# Reading a nanobody interface with ATP synthase epsilon chain

The target is the ATP synthase epsilon chain from Rhodobacterales: MQVDVVSPEKLLFSSEAISVEIPGADGDMTAMANHAALITTLRPGILRVVQEKNTNEYVVTGGFAELGEGVSVLAEKAVLKADFDREMFDETVLVAENALESARASSDGIAVDMAAKSLSDFNILGEQLGFK

The starting nanobody, numbered sequentially along its chain, is: QVQLAETGGGLVQPGGARTLSCAASESTVSIFIMGWYRQAPGKPRELVAEIFGGVLAKYGDSLKGRFTISRDNAANTVNLQMNNLAPEDTALYYCNARGIFRGTIVEYWGQGTQVTVSS

Computed backbone of the complex, before any changes:
């Protein structure tokens, strides 16, 4: 199936793949060929594009995936896992912490819950990647 | 909220060309996809073209390579160049934008611009 992974200004992956492991906001999922039509949002985590001889892994910060005949992943930010280092992780966490602080100052309970979840997901990702 | 303003519709002769343009209003919504759909009378709305993040274009199956989509991210506009138009291309053409606001997918539609291909 055709799989495309893009950020707003950059094409990161565009080729055929066997499956895509997607860090969905409502639960992780694996998309395969001829998936039923579905749109889901992304949480901070690892996107895995599985080909016959290769697996490409991307750290993503958010976005959405559109599933159907193929899969299109639109990430707010995406970086190859191999290129994602501690400095990038620390910067990403700082951005998430600042987003949570701003949400608390606004007294918007939904925004606070979303920002707290996002920060929690990044911290879990950091543990998985060996950064904390 | 995002408002989409379409221009470029009208009457065109078979074999002719036309460019549709759509401008999105400024907003805090992160718009990731802009594109065009069309609806002929008595038919379902169908994808014409969409562009992901300004770099990856996808086209509906019925276009036969006659249409080209492009996006100017700085001006937040999307253009659809239509060539070799045929009567089957007569439809109301809608601008579409999709993005994320507060963790949910949001979608916006223009009012539509009519393209009529007739001799």
């Amino acid at each position: 199936m055709q799989v495309d992974v893009v950020s707003p200004e950059k094409l990161l992956f565009s080729s055929e793949a066997i499956s895509v492991e997607i860090p969905g906001a409502d639960g992780d999922m694996t998309a395969m060929a001829n998936h039923a039509a579905l749109i889901t949002t992304l949480r901070p985590g690892i996107l895995r594009v599985v080909q016959e001889k290769n697996t490409n892994e991307y750290v993503v910060t958010g976005g959405f995936a559109e599933l159907g005949e193929g899969v299109s992943v639109l990430a707010e930010k995406a970086v190859l896992k191999a290129d994602f280092d501690r400095e990038m992780f620390d910067e990403t966490v700082l951005v998430a912490e600042n987003a949570l602080e701003s949400a608390r100052a606004s007294s918007d309970g939904i925004a606070v819950d979303m920002a707290a979840k996002s920060l929690s997901d990044f911290n879990i990702l950091g543990e998985q990647l060996g950064f904390k | 909220q995002v408002q989409l303003a379409e221009t470029g519709g009208g009457l065109v002769q078979p074999g002719g060309a036309r460019t549709l343009s759509c401008a999105a209003s400024e907003s805090t919504v992160s718009i990731f996809i802009m594109g065009w759909y069309r609806q002929a009378p008595g038919k379902p709305r169908e994808l014409v073209a969409e562009i992901f993040g300004g770099v990856l274009a996808k086209y509906g199956d019925s276009l036969k390579g006659r249409f080209t989509i492009s996006r100017d991210n700085a001006a937040n506009t999307v253009n659809l160049q239509m060539n070799n138009l045929a009567p089957e291309d007569t439809a109301l053409y809608y601008c579409n934008a999709r993005g994320i606001f507060r963790g949910t997918i949001v979608e916006y539609w223009g009012q539509g611009t009519q393209v009529t291909v007739s001799s």

All structures and binding changes here are computed predictions, not laboratory measurements.

## CDR3 and its neighbouring loops

Candidate 1: is the Arg98Ala, Gly103Tyr version a better binder than the reference, initially the starting design? In CDR3, Arg98 forms a salt bridge with target Glu66, while Gly103 grazes target Thr41 and Met114.

Prediction: no, it is poorer, and the reference stands. No reliable binding position emerges. Alanine cannot form the salt bridge, and tyrosine may crowd the target, but their effects cannot be separated.

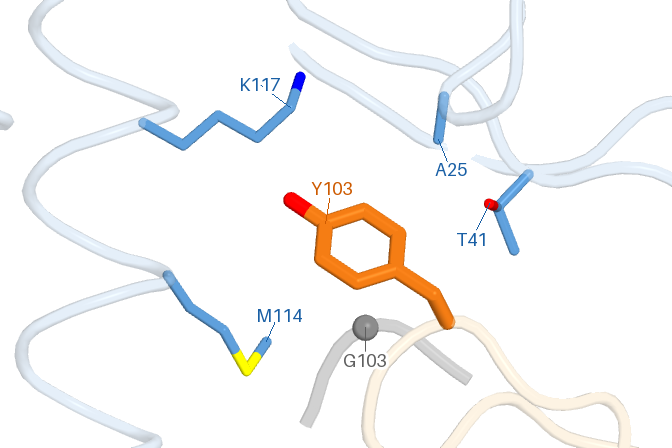
Gly103Tyr is shown near target Thr41 and Met114, with the old residue gray, the new one orange and target residues blue. In every panel, a dashed line is a polar contact in that particular model; the text goes by what most predictions agree on, which may be fewer bonds.

Candidate 2: do Ile33His, Gly53Ile and Gly103Ile send binding up, down or leave it flat? Ile33 in CDR1 rests against target Phe64 and Leu74. Gly53 in CDR2 skims target Ser7 and Pro8, and Gly103 remains near Thr41 and Met114.

Prediction: down, so none is kept. The complex is too uncertain to read. Placing polar histidine against hydrophobic side chains is one possible cost.

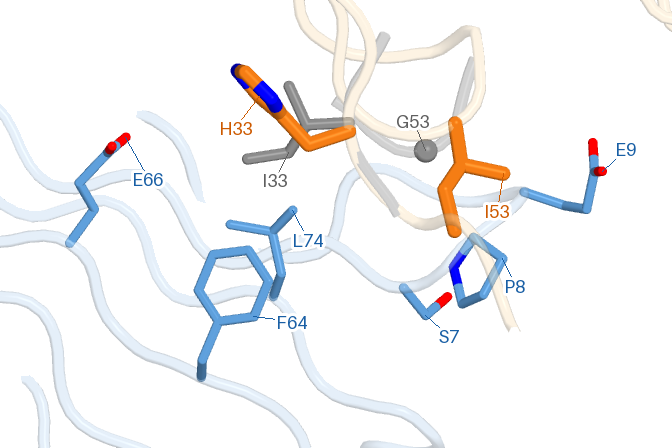
Gly53Ile and Ile33His are laid onto the reference pose beside target Pro8, Phe64 and Leu74.

Candidate 3: how do Ser30Glu and Gly103Asp affect recognition? Ser30 in CDR1 has no consistent contact, and Gly103 only brushes the target.

Prediction: recognition improves, and this becomes the reference. Glu30 lies against target Glu76 despite their like charges, Asp103 lightly meets target Ala25, Thr41, Leu42 and Met114, and binder Leu56 gains target Leu11. These contacts do not clearly explain the gain.

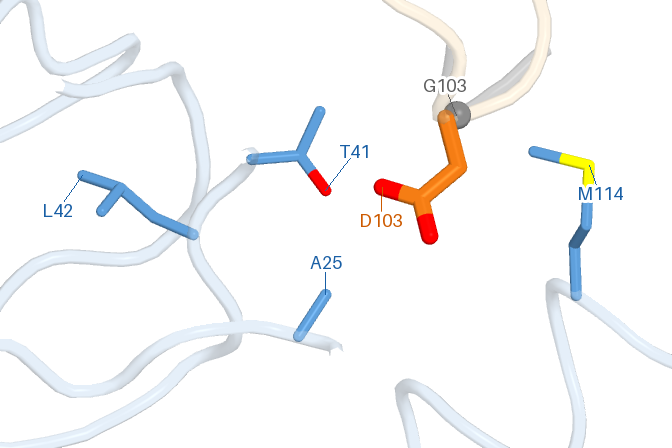
Gly103Asp is shown with target Ala25, Thr41, Leu42 and Met114.

Candidate 4: does Ile105Ser make a better binder? Ile105 in CDR3 covers target Ile39, Thr40, Thr41 and Phe64.

Prediction: no, a poorer one, and isoleucine stays. Serine only grazes Ile39 and Thr41. Elsewhere, binder Arg102 gains target Ile110 and Leu56 loses Leu11. A small polar side chain probably leaves too much of this largely hydrophobic patch uncovered.

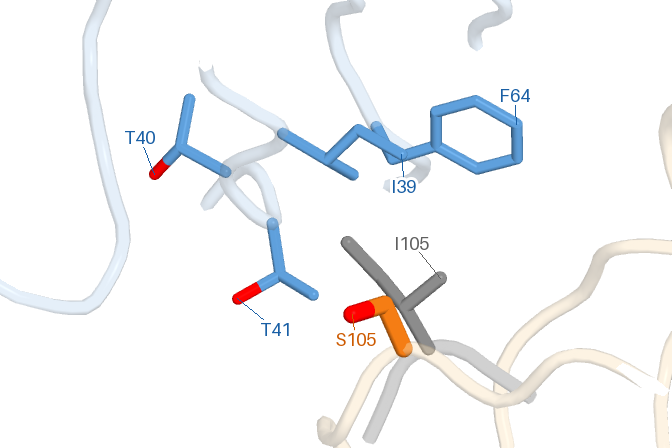
Ile105Ser is shown with target Ile39, Thr40, Thr41 and Phe64.

## CDR2 and the target's strands

Candidate 5: is binding up, down or flat with Phe52Tyr, Leu56Met and Ile100Leu? In CDR2, Phe52 contacts target Val6, Ser72 and Leu74, and Leu56 contacts Asp4, Val6 and Leu11. Ile100 in CDR3 sits against target Gly63 and Phe64.

Prediction: up, and all three are carried forward. Each keeps its partners, while binder Phe32 gains target Ala75 and binder Gly54 forms a backbone hydrogen bond with target Pro8. Subtly better fit may be responsible, though no single replacement can be credited.

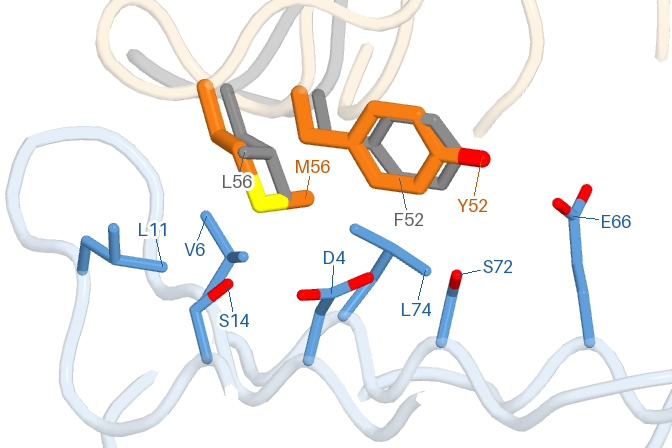
Phe52Tyr and Leu56Met are shown with target Asp4, Val6, Leu11, Ser72 and Leu74.

Candidate 6: what happens to recognition with Tyr52Ile, Lys58Arg and Arg102Gly? Tyr52 touches target Val6, Ser72 and Leu74. Lys58 in CDR2 pairs with target Asp4 and hydrogen-bonds to Ser72. Arg102 in CDR3 pairs with target Asp108 and leans on Met114.

Prediction: recognition suffers, and the reference is unchanged. Arg58 preserves both interactions, but Ile52 loses Ser72 and Gly102 holds nothing steadily. Binder Ile33 loses target Phe64, and hydrogen bonds to target Pro8 disappear. The missing Asp108 salt bridge plausibly contributes.

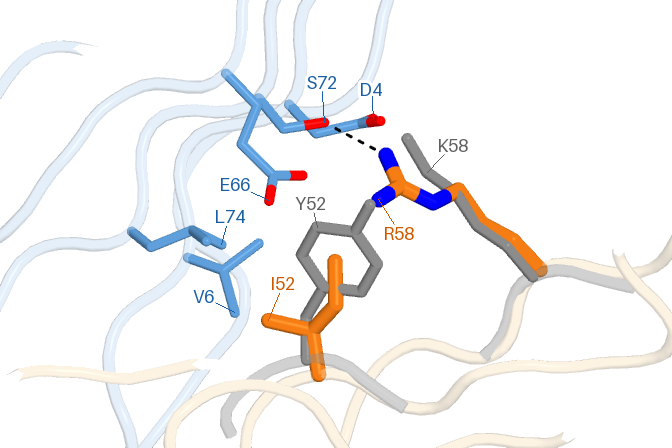
Tyr52Ile and Lys58Arg are shown with target Asp4, Val6, Ser72 and Leu74.

Candidate 7: is the Met56Leu version better than the reference? Met56 lies across target Asp4, Val6 and Leu11.

Prediction: yes, it is the better binder and the new reference. Leucine keeps the same partners, although Gly54's bond to Pro8 goes. Its less flexible side chain may suit these strands better. This suggests candidate 5 gained despite its methionine.

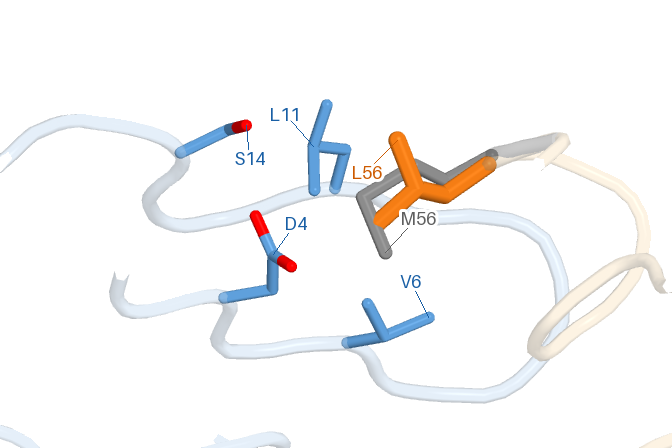
Met56Leu is shown with target Asp4, Val6 and Leu11.

Candidate 8: up, down or flat for Tyr52Phe with Val55Leu? Besides touching Val6, Ser72 and Leu74, Tyr52 now hydrogen-bonds to target Glu66. Val55 in CDR2 nestles against target Glu9, Lys10 and Leu11.

Prediction: sharply down, so both are dropped. Phe52 loses the hydrogen bond and Val6, and Leu55 loses Leu11, although binder Phe32 gains target Gly63. The longer leucine may fit poorly, but either replacement could be responsible.

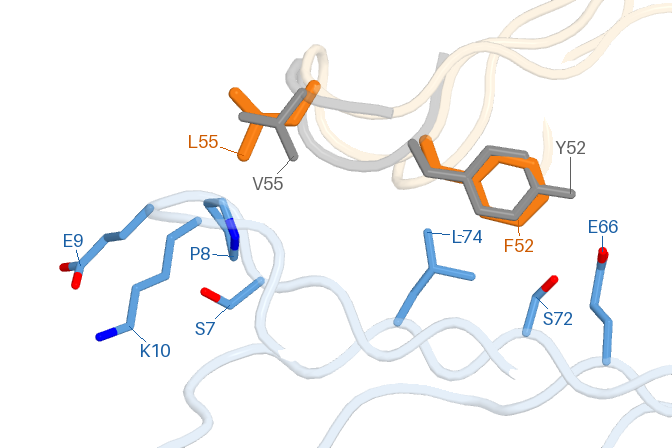
Val55Leu and Tyr52Phe are shown with target Glu9, Lys10, Glu66, Ser72 and Leu74.

## Around target Phe64, Leu74 and Pro8

Candidate 9: how well is the target recognised after Phe32Tyr and Arg98Gly? Phe32 in CDR1 contacts target Phe64, Leu74, Ala75 and Glu76, and Arg98 pairs with Glu66.

Prediction: recognition suffers greatly, and the reference holds. Tyr32 loses Ala75, Gly98 has no lasting contact, and binder Glu30 leaves Glu76. Removing arginine may leave target Glu66 facing the like charge of binder Glu50 without compensation.

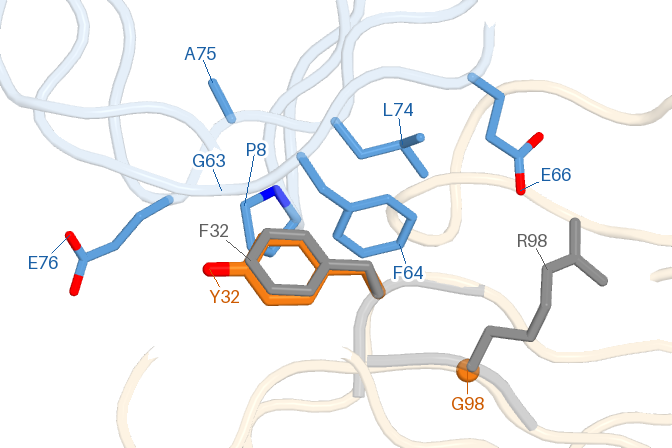
Phe32Tyr and Arg98Gly are shown with target Phe64, Glu66, Leu74, Ala75 and Glu76.

Candidate 10: do Ile33Leu and Leu100Tyr make a better binder? Ile33 meets target Phe64 and Leu74, while Leu100 meets Gly63 and Phe64.

Prediction: no, a far poorer one, and neither is kept. The binder cannot be placed dependably. Both positions adjoin Phe64, where altered branching or a bulky ring could disturb a close fit.

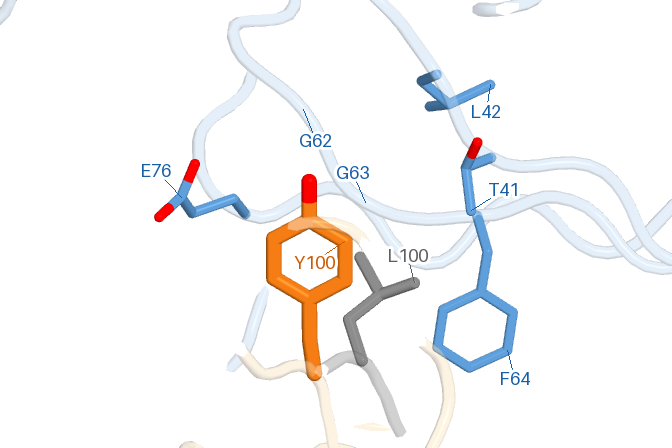
Leu100Tyr is shown with target Thr41, Gly63, Phe64 and Glu76.

Candidate 11: do Glu30Pro and Gly53Lys move binding up, down or neither? Glu30 touches target Glu76, and Gly53 forms a backbone hydrogen bond with target Glu9.

Prediction: far down, leaving the reference in place. Pro30 makes no stable contact, and Lys53 meets target Pro8 without the Glu9 bond. Binder Val55 trades Glu9 and Leu11 for Val6, and Ile105 loses Thr41. Proline may distort CDR1, or lysine's charge may be poorly accommodated.

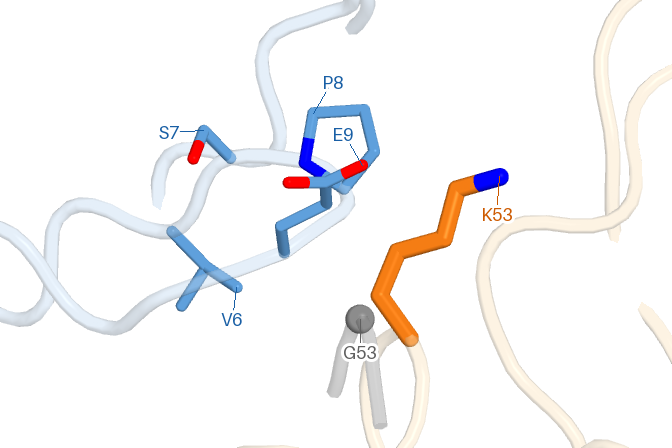
Gly53Lys is shown with target Val6, Ser7, Pro8 and Glu9.

Candidate 12: what do Tyr52Ile and Ile105Thr do to recognition? Tyr52 touches target Val6, Ser72 and Leu74 and bonds to Glu66. Ile105 spans target Ile39 through Thr41 and Phe64.

Prediction: recognition worsens markedly, so both are discarded. Ile52 retains only Val6 and Leu74, and Thr105 only Ile39 and Phe64. As with serine, reduced hydrophobic bulk at 105 may contribute.

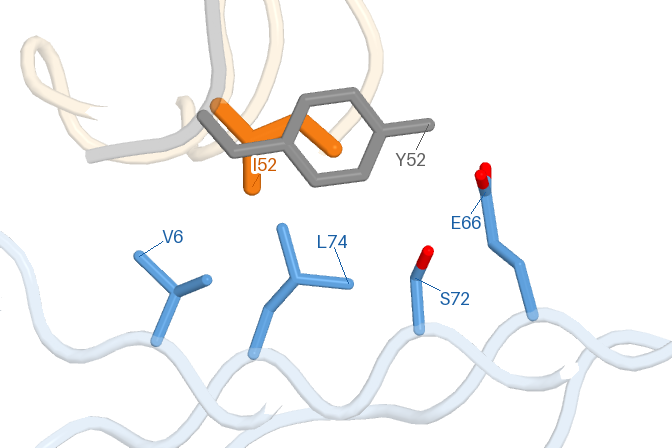
Tyr52Ile is shown with target Val6, Glu66, Ser72 and Leu74.

Candidate 13: is the Ile33Leu, Val55Tyr, Arg98Ile version a better binder? On the target, Ile33 touches Phe64 and Leu74, Val55 touches Glu9 through Leu11, and Arg98 pairs with Glu66.

Prediction: no, it is much poorer, and the reference remains. No trustworthy arrangement appears. Each position has featured in earlier losses, so the cause stays unresolved.

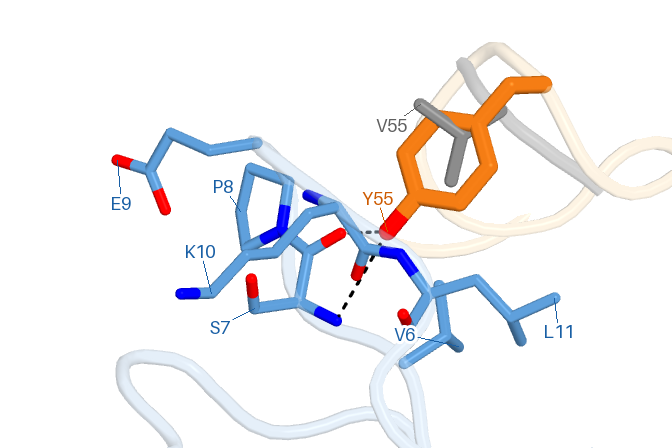
Val55Tyr is shown with target Val6, Glu9, Lys10 and Leu11.

Candidate 14: is binding up, down or flat with Gly53Gln and Ile105Phe? Gly53 bonds to target Glu9's backbone, and Ile105 covers target Ile39 through Thr41 and Phe64.

Prediction: up, giving a new reference. Gln53 lies along target Val6, Ser7 and Pro8 and hydrogen-bonds to Ala75's backbone. Phe105 contacts Ile39 and Phe64. Binder Phe32 trades Ala75 for Gly63, and Val55 trades Glu9 for Val6. The new ring may cover its hydrophobic partners better, though glutamine could also help.

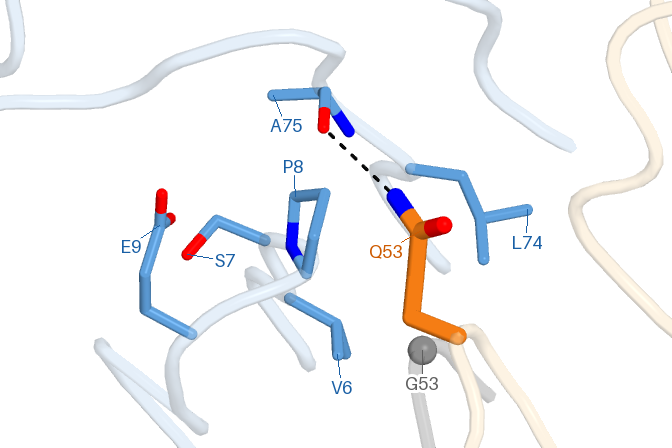
Gly53Gln is shown with target Val6, Ser7, Pro8 and Ala75.

Candidate 15: how does recognition respond to Tyr52Leu and Gln53Gly? Tyr52 contacts target Val6, Ser72 and Leu74, while Gln53 contacts Val6 through Pro8 and bonds to Ala75.

Prediction: recognition improves, and both are kept. Leu52 touches only Leu74, but Gly53 recovers the Glu9 backbone bond. Binder Val55 regains Glu9, framework Arg71 forms a salt bridge with it, and Phe32 swaps Gly63 back for Ala75. Smaller residues may let CDR2 settle against this target loop.

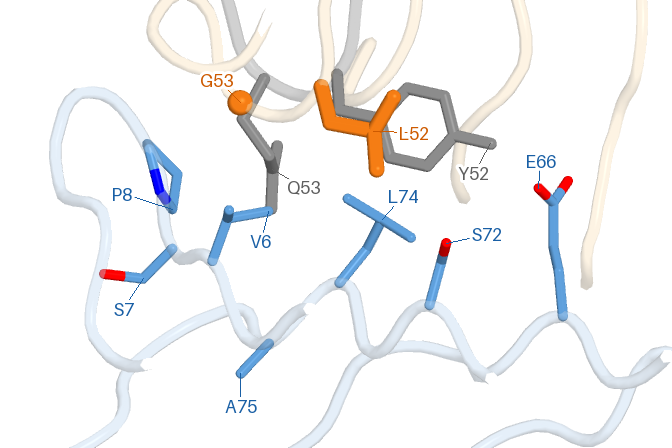
Gln53Gly and Tyr52Leu are shown with target Val6, Pro8, Ser72, Leu74 and Ala75.

## What the predictions favor

Candidate 15 is the best overall, with a confidently modelled interface and far better predicted binding than the start. It carries Ser30Glu, Phe52Leu, Ile100Leu, Gly103Asp and Ile105Phe.

Its sequence is: QVQLAETGGGLVQPGGARTLSCAASESTVEIFIMGWYRQAPGKPRELVAEILGGVLAKYGDSLKGRFTISRDNAANTVNLQMNNLAPEDTALYYCNARGLFRDTFVEYWGQGTQVTVSS

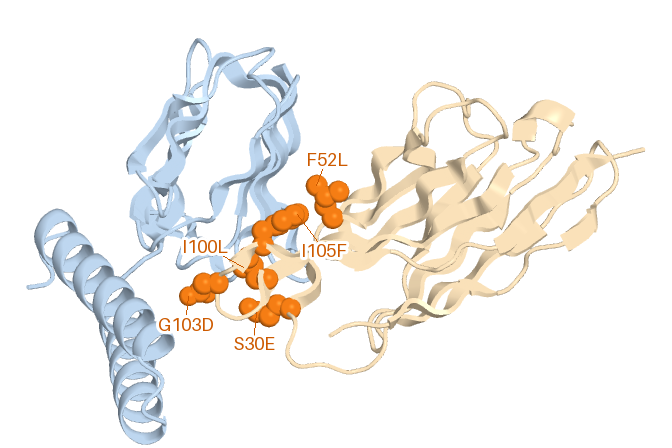
The final complex shows the target in pale blue, the binder in pale orange and side chains that differ from the start as orange spheres.

The predictions favor hydrophobic cover over target Ile39, Phe64 and Leu74, supplied by binder Phe32, Ile33, Leu52, Leu100 and Phe105. Along the target's stretch from Asp4 to Leu11, they favor Gly53 for backbone bonding, compact Val55, and leucine over methionine at 56. Position 52 need not be aromatic, although both candidates with isoleucine there fare worse.

Positive binder residues meet the surrounding acids: Lys58 with target Asp4, Arg71 with Glu9, Arg98 with Glu66 and Arg102 with Asp108. Binder Glu30 and Asp103 are tolerated despite lying near target Glu76.

The predictions discourage small polar residues at 105. They also caution against removing Arg98 or Arg102, replacing Ile33, enlarging Val55, or placing bulky hydrophobic residues at 103, although those warnings rest on replacements made in combination.